Designing a nanobody against CutA

This site on CutA, a divalent-cation tolerance protein from the FCB group of bacteria, poses a problem of mixed chemistry. Acidic and basic side chains lie close together on helices and loops, among small polar groups and patches of hydrocarbon. A binder has to cover that surface while accommodating charges of both signs.

The target sequence: MSETGVHLVYSTTASEEEAAGIARVVVEERLAACANIIPTIRSIYRWQNKVEDDHEALLFLKTQSDCVPALISRIQTLHTYELPDIIALPLERGYQPYLDWVIDNTGSP

The starting nanobody: QVQLVESGGGLVQAGGSLRLSCAASGFTSPILEMAWYRQAPGKEREWVAAIDLVLDITKYADSVKGRFTISRDNAKNTVYLQMNSLKPEDTAVYYCYVVTTREYWGQGTQVTVSA

The predicted pose of the binder on its target:
Amino acid sequence: MSETGVHLVYSTTASEEEAAGIARVVVEERLAACANIIPTIRSIYRWQNKVEDDHEALLFLKTQSDCVPALISRIQTLHTYELPDIIALPLERGYQPYLDWVIDNTGSP
Amino acid sequence: QVQLVESGGGLVQAGGSLRLSCAASGFTSPILEMAWYRQAPGKEREWVAAIDLVLDITKYADSVKGRFTISRDNAKNTVYLQMNSLKPEDTAVYYCYVVTTREYWGQGTQVTVSA
Repeated sequence: MSETGVHLVYSTTASEEEAAGIARVVVEERLAACANIIPTIRSIYRWQNKVEDDHEALLFLKTQSDCVPALISRIQTLHTYELPDIIALPLERGYQPYLDWVIDNTGSP
Repeated sequence: QVQLVESGGGLVQAGGSLRLSCAASGFTSPILEMAWYRQAPGKEREWVAAIDLVLDITKYADSVKGRFTISRDNAKNTVYLQMNSLKPEDTAVYYCYVVTTREYWGQGTQVTVSA
């Protein structure tokens, strides 16, 4: 359903090392073309009737739309959280040669 | 052509056991993960258990930890779900799920746990 056929997939992890571990696996498996990691973010959220204020890492992945369900499942399996945030955003527009590169480097060769 | 063949469902009394099987065939891309999902009447489908075929990592939903075991046959693309200490709330259609660079779903097998 994405206009570009490319999605951004977002997840946060307990540490940069976890984000990098997931990223290496899913890029090697051609479930994502590339990953970008923000090593430290501040997360404020409600959990078990308490507002938490913690540090996490942020993981962005770029992939073709057809791979999104598989990528979500793969991240869920690799993730250490009981309820991981794994969110896919369809991209409306982008620099077409880059989007083509994402598509070429995901899915079956 | 890709096929997922599920078996092992049925009717069992609470406290009993069942073993589900899912045989995958016809895949031309490597299978990275196999999993089980379930859907109870009037509820959304929920994840139950998964096995990573590359790293041999298993994971379970909290509701089934200690009661269910996912395993695989190394010589076949077949995954099993051993379900012990079954409860009426485990009643659902159980779906086999396979991940390559795409996802694939089985047709489902009914599990019914009577009180």

Residues are numbered sequentially along each chain, without an antibody numbering scheme. All structures and outcomes here are computed, and none is measured. Each round edits the best design so far, called the reference, and is compared with it. Edited residues always belong to the binder.

Round 1. For binding to the target, tyrosine in place of Leu32 is predicted to be beneficial. In CDR1, the leucine rests against the target's Glu29, Leu31 and Arg74, while the tyrosine keeps only Glu29 and Arg74. A flat ring may suit the long stems of these charged side chains better than a branched one does. Tyr32 enters the reference.

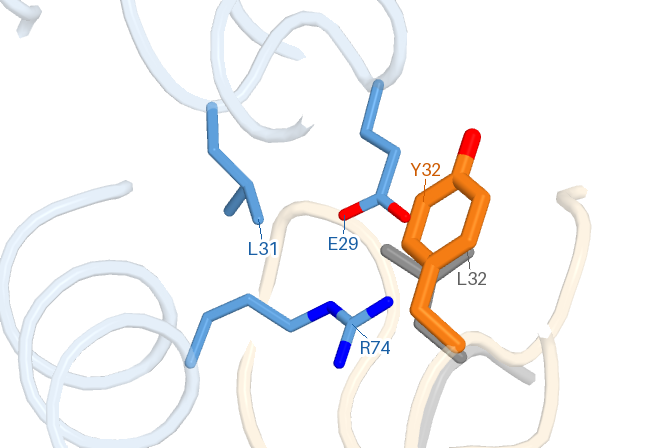
Tyrosine in place of Leu32 near the target's Glu29, Leu31 and Arg74, with the old side chain gray, the new one orange and target residues blue. Dashes in these pictures mark polar contacts in a single prediction; only those that persist from model to model count as bonds in the text.

Round 2. With glycine in place of Glu33 and threonine in place of Tyr97, predicted binding goes down sharply. In the reference, Glu33 of CDR1 hydrogen-bonds to the target's Ser73 and Thr77, and Tyr97 of CDR3 lies against the same serine. The variant cannot be placed on the target with confidence. Shortening both side chains probably leaves this helix poorly held, though neither edit can be blamed separately. Both are dropped.

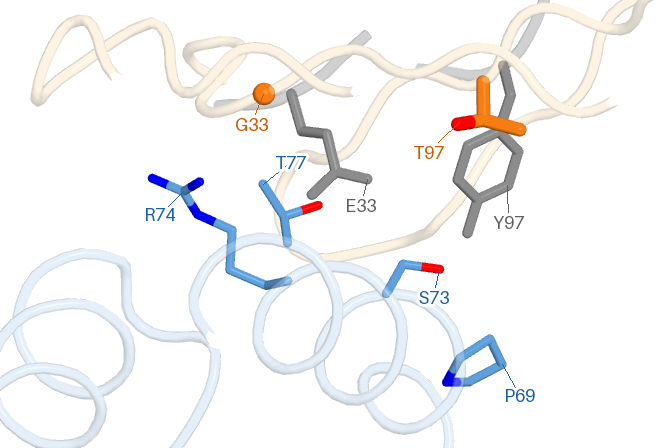
Glycine in place of Glu33 and threonine in place of Tyr97, with the target's Ser73, Arg74 and Thr77.

Round 3. The thing to know about valine in place of Ala50 is that it strengthens the predicted interaction. This CDR2 alanine only grazes the target's Thr77, whereas valine sits against it, apparently filling a small gap. The binder's Glu33 shifts its packing from Thr77 to Ser73 and Arg74, and its Lys59 gains a hydrogen bond to the Thr77 backbone. Val50 joins Tyr32 in the reference.

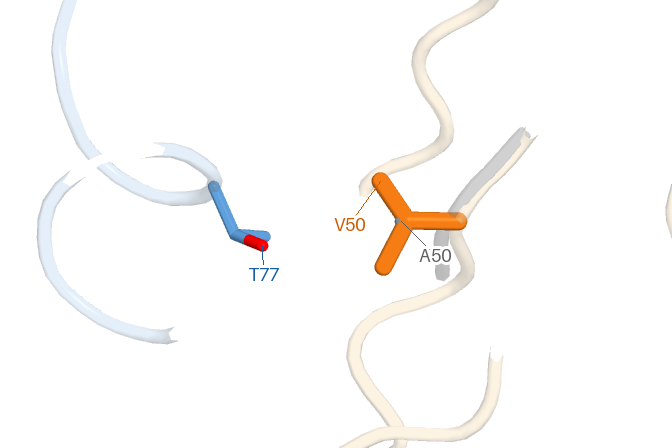
Valine in place of Ala50, beside the target's Thr77.

Round 4. Aspartate in place of Val99 is predicted to be very harmful to binding. The CDR3 valine nestles against the target's Ala70 and Arg74, and the variant has no reliable bound position. Although an acid might seem a natural partner for arginine, this spot probably calls for a compact nonpolar group, and burying a carboxylate means stripping away its water. Val99 stays.

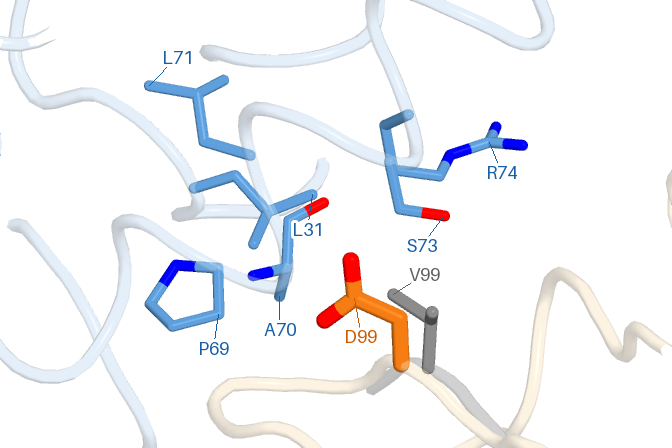
Aspartate in place of Val99, laid onto the earlier design's pose near the target's Ala70 and Arg74.

Round 5. With methionine in place of Glu103, modelled binding goes down. The glutamate, in CDR3, touches the target's Pro69, and methionine reaches Ala70 as well. However, the binder's Tyr97 loses its contact with the target's Ser73, so the added hydrophobic contact may come at the cost of a neighbour's fit. The reference keeps Glu103.

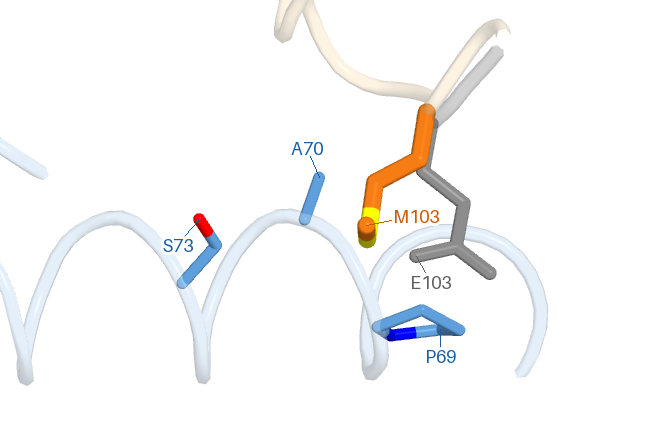
Methionine in place of Glu103, with the target's Pro69, Ala70 and Ser73.

Round 6. Arginine in place of Ser29 weakens the predicted interaction. The CDR1 serine hydrogen-bonds to the target's Ser108. Arginine merely leans on that residue and brings a positive charge close to the target's Arg30. The binder's Arg102 also loses the packing and salt bridge it makes with the target's Asp66 in the reference. Repulsion and the lost polar contacts plausibly account for the decline, and Ser29 is retained.

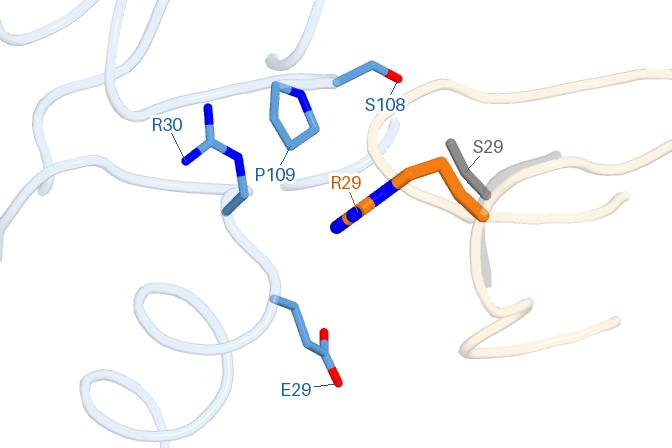
Arginine in place of Ser29, near the target's Arg30 and Ser108.

Round 7. For binding to the target, isoleucine in place of Thr101 is expected to be harmful. This CDR3 threonine lies against the target's Arg30 and Gly107, while isoleucine trades Arg30 for Ser108. The binder's Ser29 loses its hydrogen bond to Ser108, and its Arg102 stops packing against the target's Asp66. The isoleucine seems to unsettle nearby contacts without making up for them, and it is not kept.

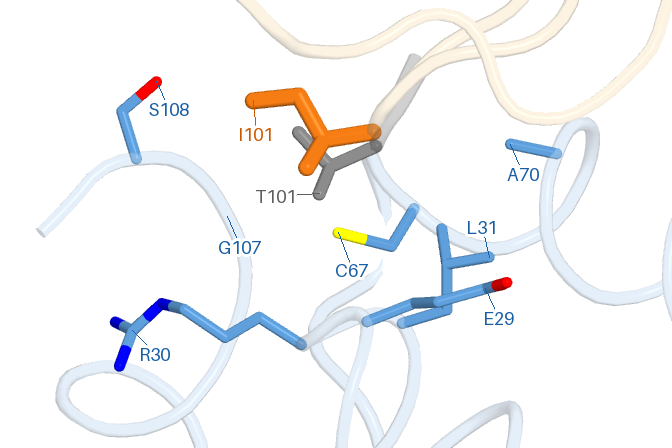
Isoleucine in place of Thr101, with the target's Arg30, Gly107 and Ser108.

Round 8. Given arginine in place of Val99 and tyrosine in place of Arg102, predicted binding falls steeply. No dependable pose emerges. Together these CDR3 edits remove the valine that fits against the target's Ala70 and Arg74, and the arginine that pairs with its Asp66. A long cation beside Arg74 is a likely problem, but the edits are not separated here. The reference is unchanged.

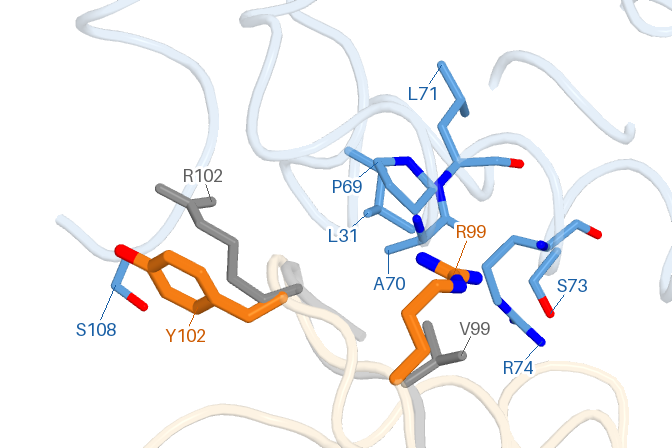
Arginine in place of Val99 and tyrosine in place of Arg102, laid onto the earlier design's pose near the target's Ala70, Arg74 and Ser108.

Round 9. The thing to know about arginine in place of Tyr32 is that it greatly weakens the modelled interaction. By this stage the tyrosine hydrogen-bonds to the backbone of the target's Glu29, besides lying against Glu29 and Arg74. Arginine preserves all of this and adds a salt bridge to Glu29, while the binder's Val99 loses touch with Arg74. These contacts hardly explain so large a drop, though a positive charge next to Arg74 may be unwelcome. Tyr32 remains.

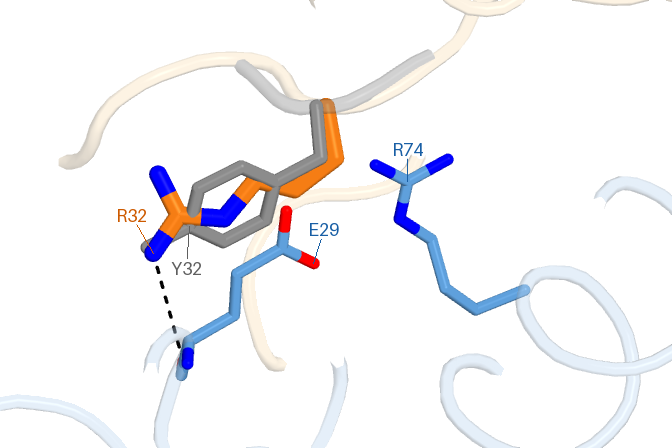
Arginine in place of Tyr32, beside the target's Glu29 and Arg74.

Round 10. Tyrosine in place of Val99 is predicted to do serious harm to binding. The valine's fit against the target's Ala70 and Arg74 gives way to a complex with no trustworthy arrangement. Tyrosine is uncharged, so its bulk is the likelier trouble. Taken with the aspartate and arginine variants, this suggests a tight nonpolar space, and the reference keeps its valine.

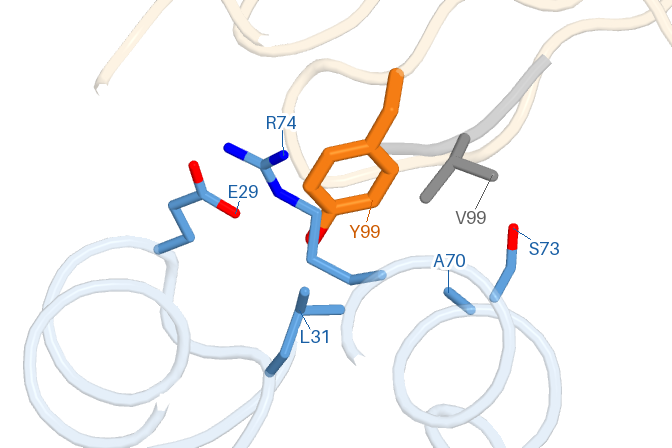
Tyrosine in place of Val99, with the target's Leu31, Ala70 and Arg74.

Round 11. With methionine in place of Lys59, computed binding goes far down. The CDR2 lysine rests on the target's Thr77 and hydrogen-bonds to the backbone of Gln76, Thr77 and His79, where a helix ends. Exposed carbonyls at a helix end are good partners for an ammonium group. Methionine has similar reach but cannot donate these bonds, which probably explains why the variant cannot be confidently positioned. Lys59 stays.

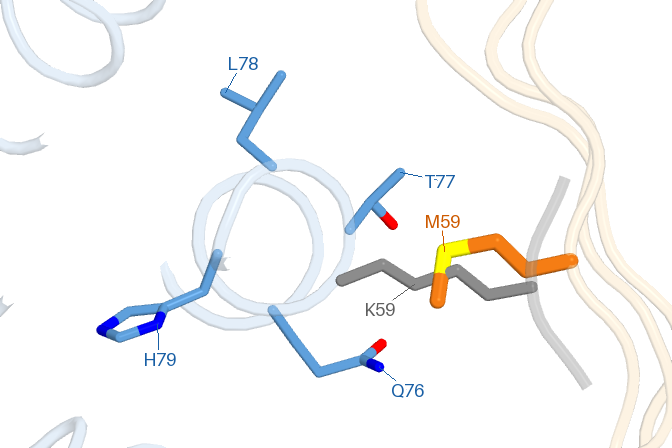
Methionine in place of Lys59, near the target's Gln76, Thr77 and His79.

Round 12. Phenylalanine in place of Tyr32, together with threonine in place of Val54, strengthens the predicted interaction. The ring still lies against the target's Glu29 and Arg74 but gives up the backbone hydrogen bond. In CDR2, where valine only brushes Glu29, the similarly shaped threonine hydrogen-bonds to it. The binder's Tyr97 gains a hydrogen bond to the target's Ser73, although its Asp52 now sits near the like charge of Glu29. Neither edit can take the credit alone, and both enter the reference.

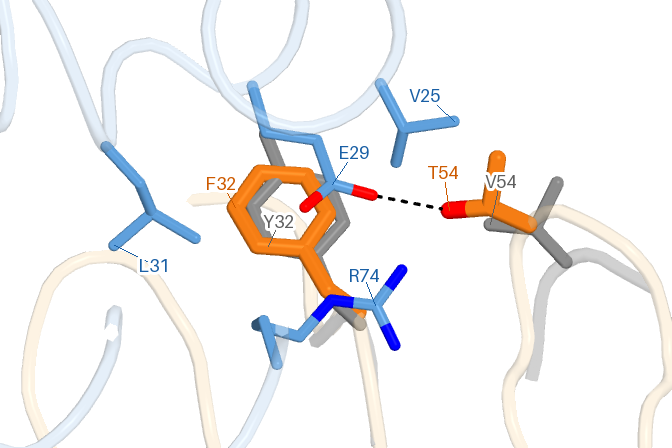
Phenylalanine in place of Tyr32 and threonine in place of Val54, with the target's Val25, Glu29 and Arg74.

Round 13. For binding to the target, glycine in place of Thr101 is predicted to be highly detrimental. Threonine now packs against the target's Arg30, Leu31 and Gly107, whereas glycine makes only glancing contact with Leu31, Cys67 and Gly107. The binder's Arg102 again loses its packing on the target's Asp66. Removing the side chain probably leaves a gap and loosens CDR3, so the edit is discarded.

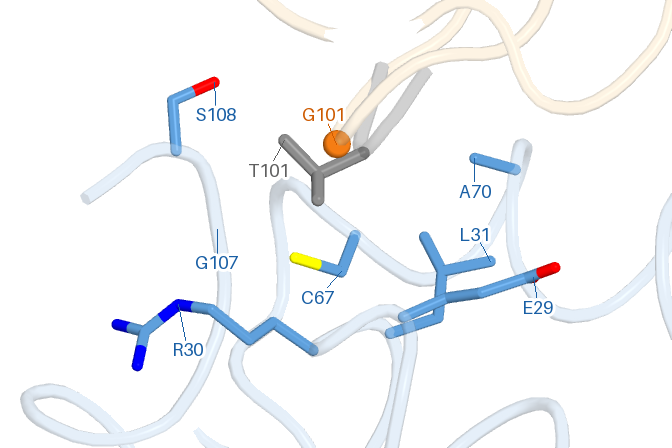
Glycine in place of Thr101, among the target's Arg30, Leu31, Cys67 and Gly107.

Round 14. With asparagine in place of Leu55 and lysine in place of Arg102, predicted binding stays about level. The CDR2 leucine only skims the target's Val25 and Leu78, and asparagine finds no lasting contact. Lysine scarcely reaches the target's Asp66, losing the salt bridge. The hydrogen bonds from the binder's Thr54 and Tyr97 also disappear, as does the unfavorable closeness of its Asp52 to the target's Glu29. That relief may offset the losses, but the contacts do not settle it. Neither edit is adopted.

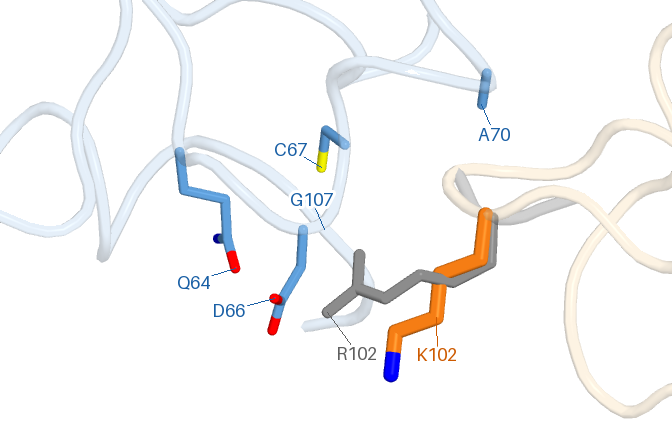
Lysine in place of Arg102, near the target's Asp66 and Ala70.

Round 15. Leucine in place of Phe32, combined with alanine in place of Arg102, weakens the modelled interaction. Leucine keeps the target's Glu29 and Arg74 and regains Leu31, while alanine gives up Asp66 and just grazes Ala70. The binder's Thr101 gains a hydrogen bond to the backbone of the target's Ser108, but its Tyr97 loses the one to Ser73. The result agrees with the preference for a ring in round 1, though either edit could be responsible. Both are set aside.

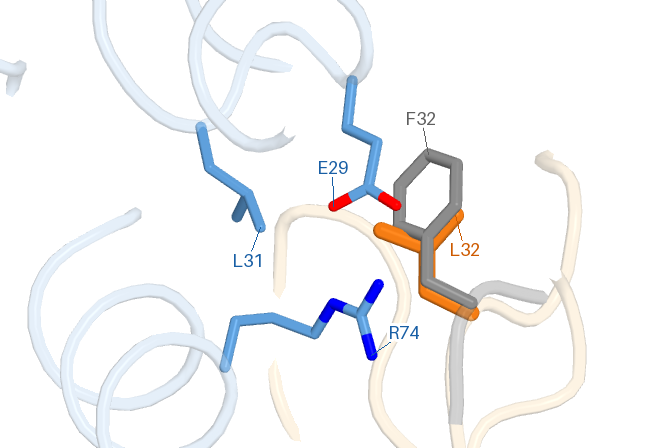
Leucine in place of Phe32, with the target's Glu29, Leu31 and Arg74.

Round 16. For binding to the target, tryptophan in place of Thr101 is predicted to be largely inconsequential. It keeps threonine's contacts with the target's Arg30, Leu31 and Gly107, extends to Ser108 and Pro109, and hydrogen-bonds to the Glu29 backbone. The binder's Phe32 picks up Leu31, but its Ser29 loses the hydrogen bond to Ser108. There appears to be room for bulk here, with gains and losses roughly cancelling. Thr101 is retained.

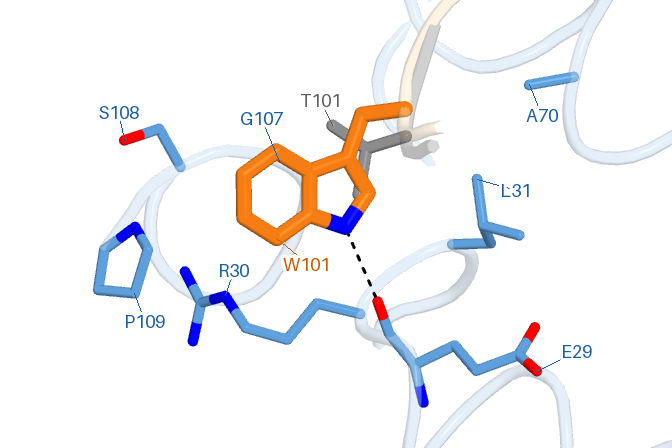
Tryptophan in place of Thr101, with the target's Glu29, Arg30, Leu31 and Gly107 through Pro109.

The best design overall is the reference from round 12, which differs from the start by Phe32, Val50 and Thr54. It is predicted to bind far better than the starting nanobody, with moderate confidence in the modelled interface.

The final sequence: QVQLVESGGGLVQAGGSLRLSCAASGFTSPIFEMAWYRQAPGKEREWVAVIDLTLDITKYADSVKGRFTISRDNAKNTVYLQMNSLKPEDTAVYYCYVVTTREYWGQGTQVTVSA

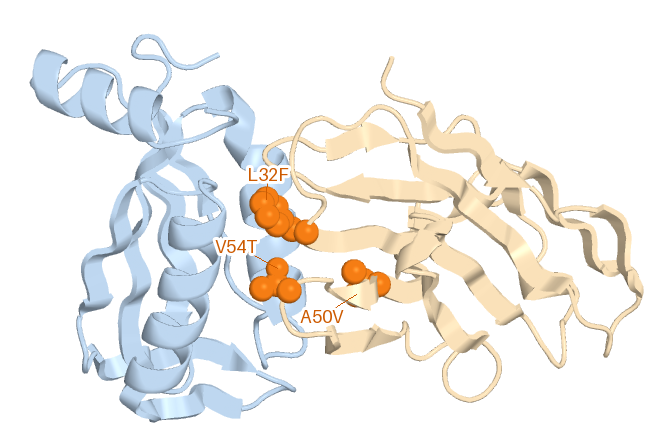
The whole final complex, with the target pale blue, the binder pale orange and the side chains that differ from the start as orange spheres.

Against this target, the predictions favor a close fit along the helix bearing Ala70, Ser73, Arg74 and Thr77. On the binder, that means a compact nonpolar Val99, a valine at position 50 to meet Thr77, and Lys59 donating hydrogen bonds at the helix end. Glu33 and Tyr97, tested only together, supply polar contacts to the same helix, and both Glu33 and Asp52 form salt bridges with the target's Arg74. Position 32 does best with an aromatic ring against the target's Glu29 and Arg74, with phenylalanine favored when Thr54 comes with it.

Around this core, the predictions favor keeping the binder's Ser29 and Glu103. Position 101 seems to need a side chain that stays in contact with the target's Arg30, as threonine and tryptophan do and isoleucine and glycine do not. The salt bridge from the binder's Arg102 is less clearly needed. The edits to avoid are arginine at binder position 29 or 32, charge or bulk at 99, and loss of the amine at 59. An added contact, even a salt bridge, is no assurance of better predicted binding when it disturbs the fit of its neighbours.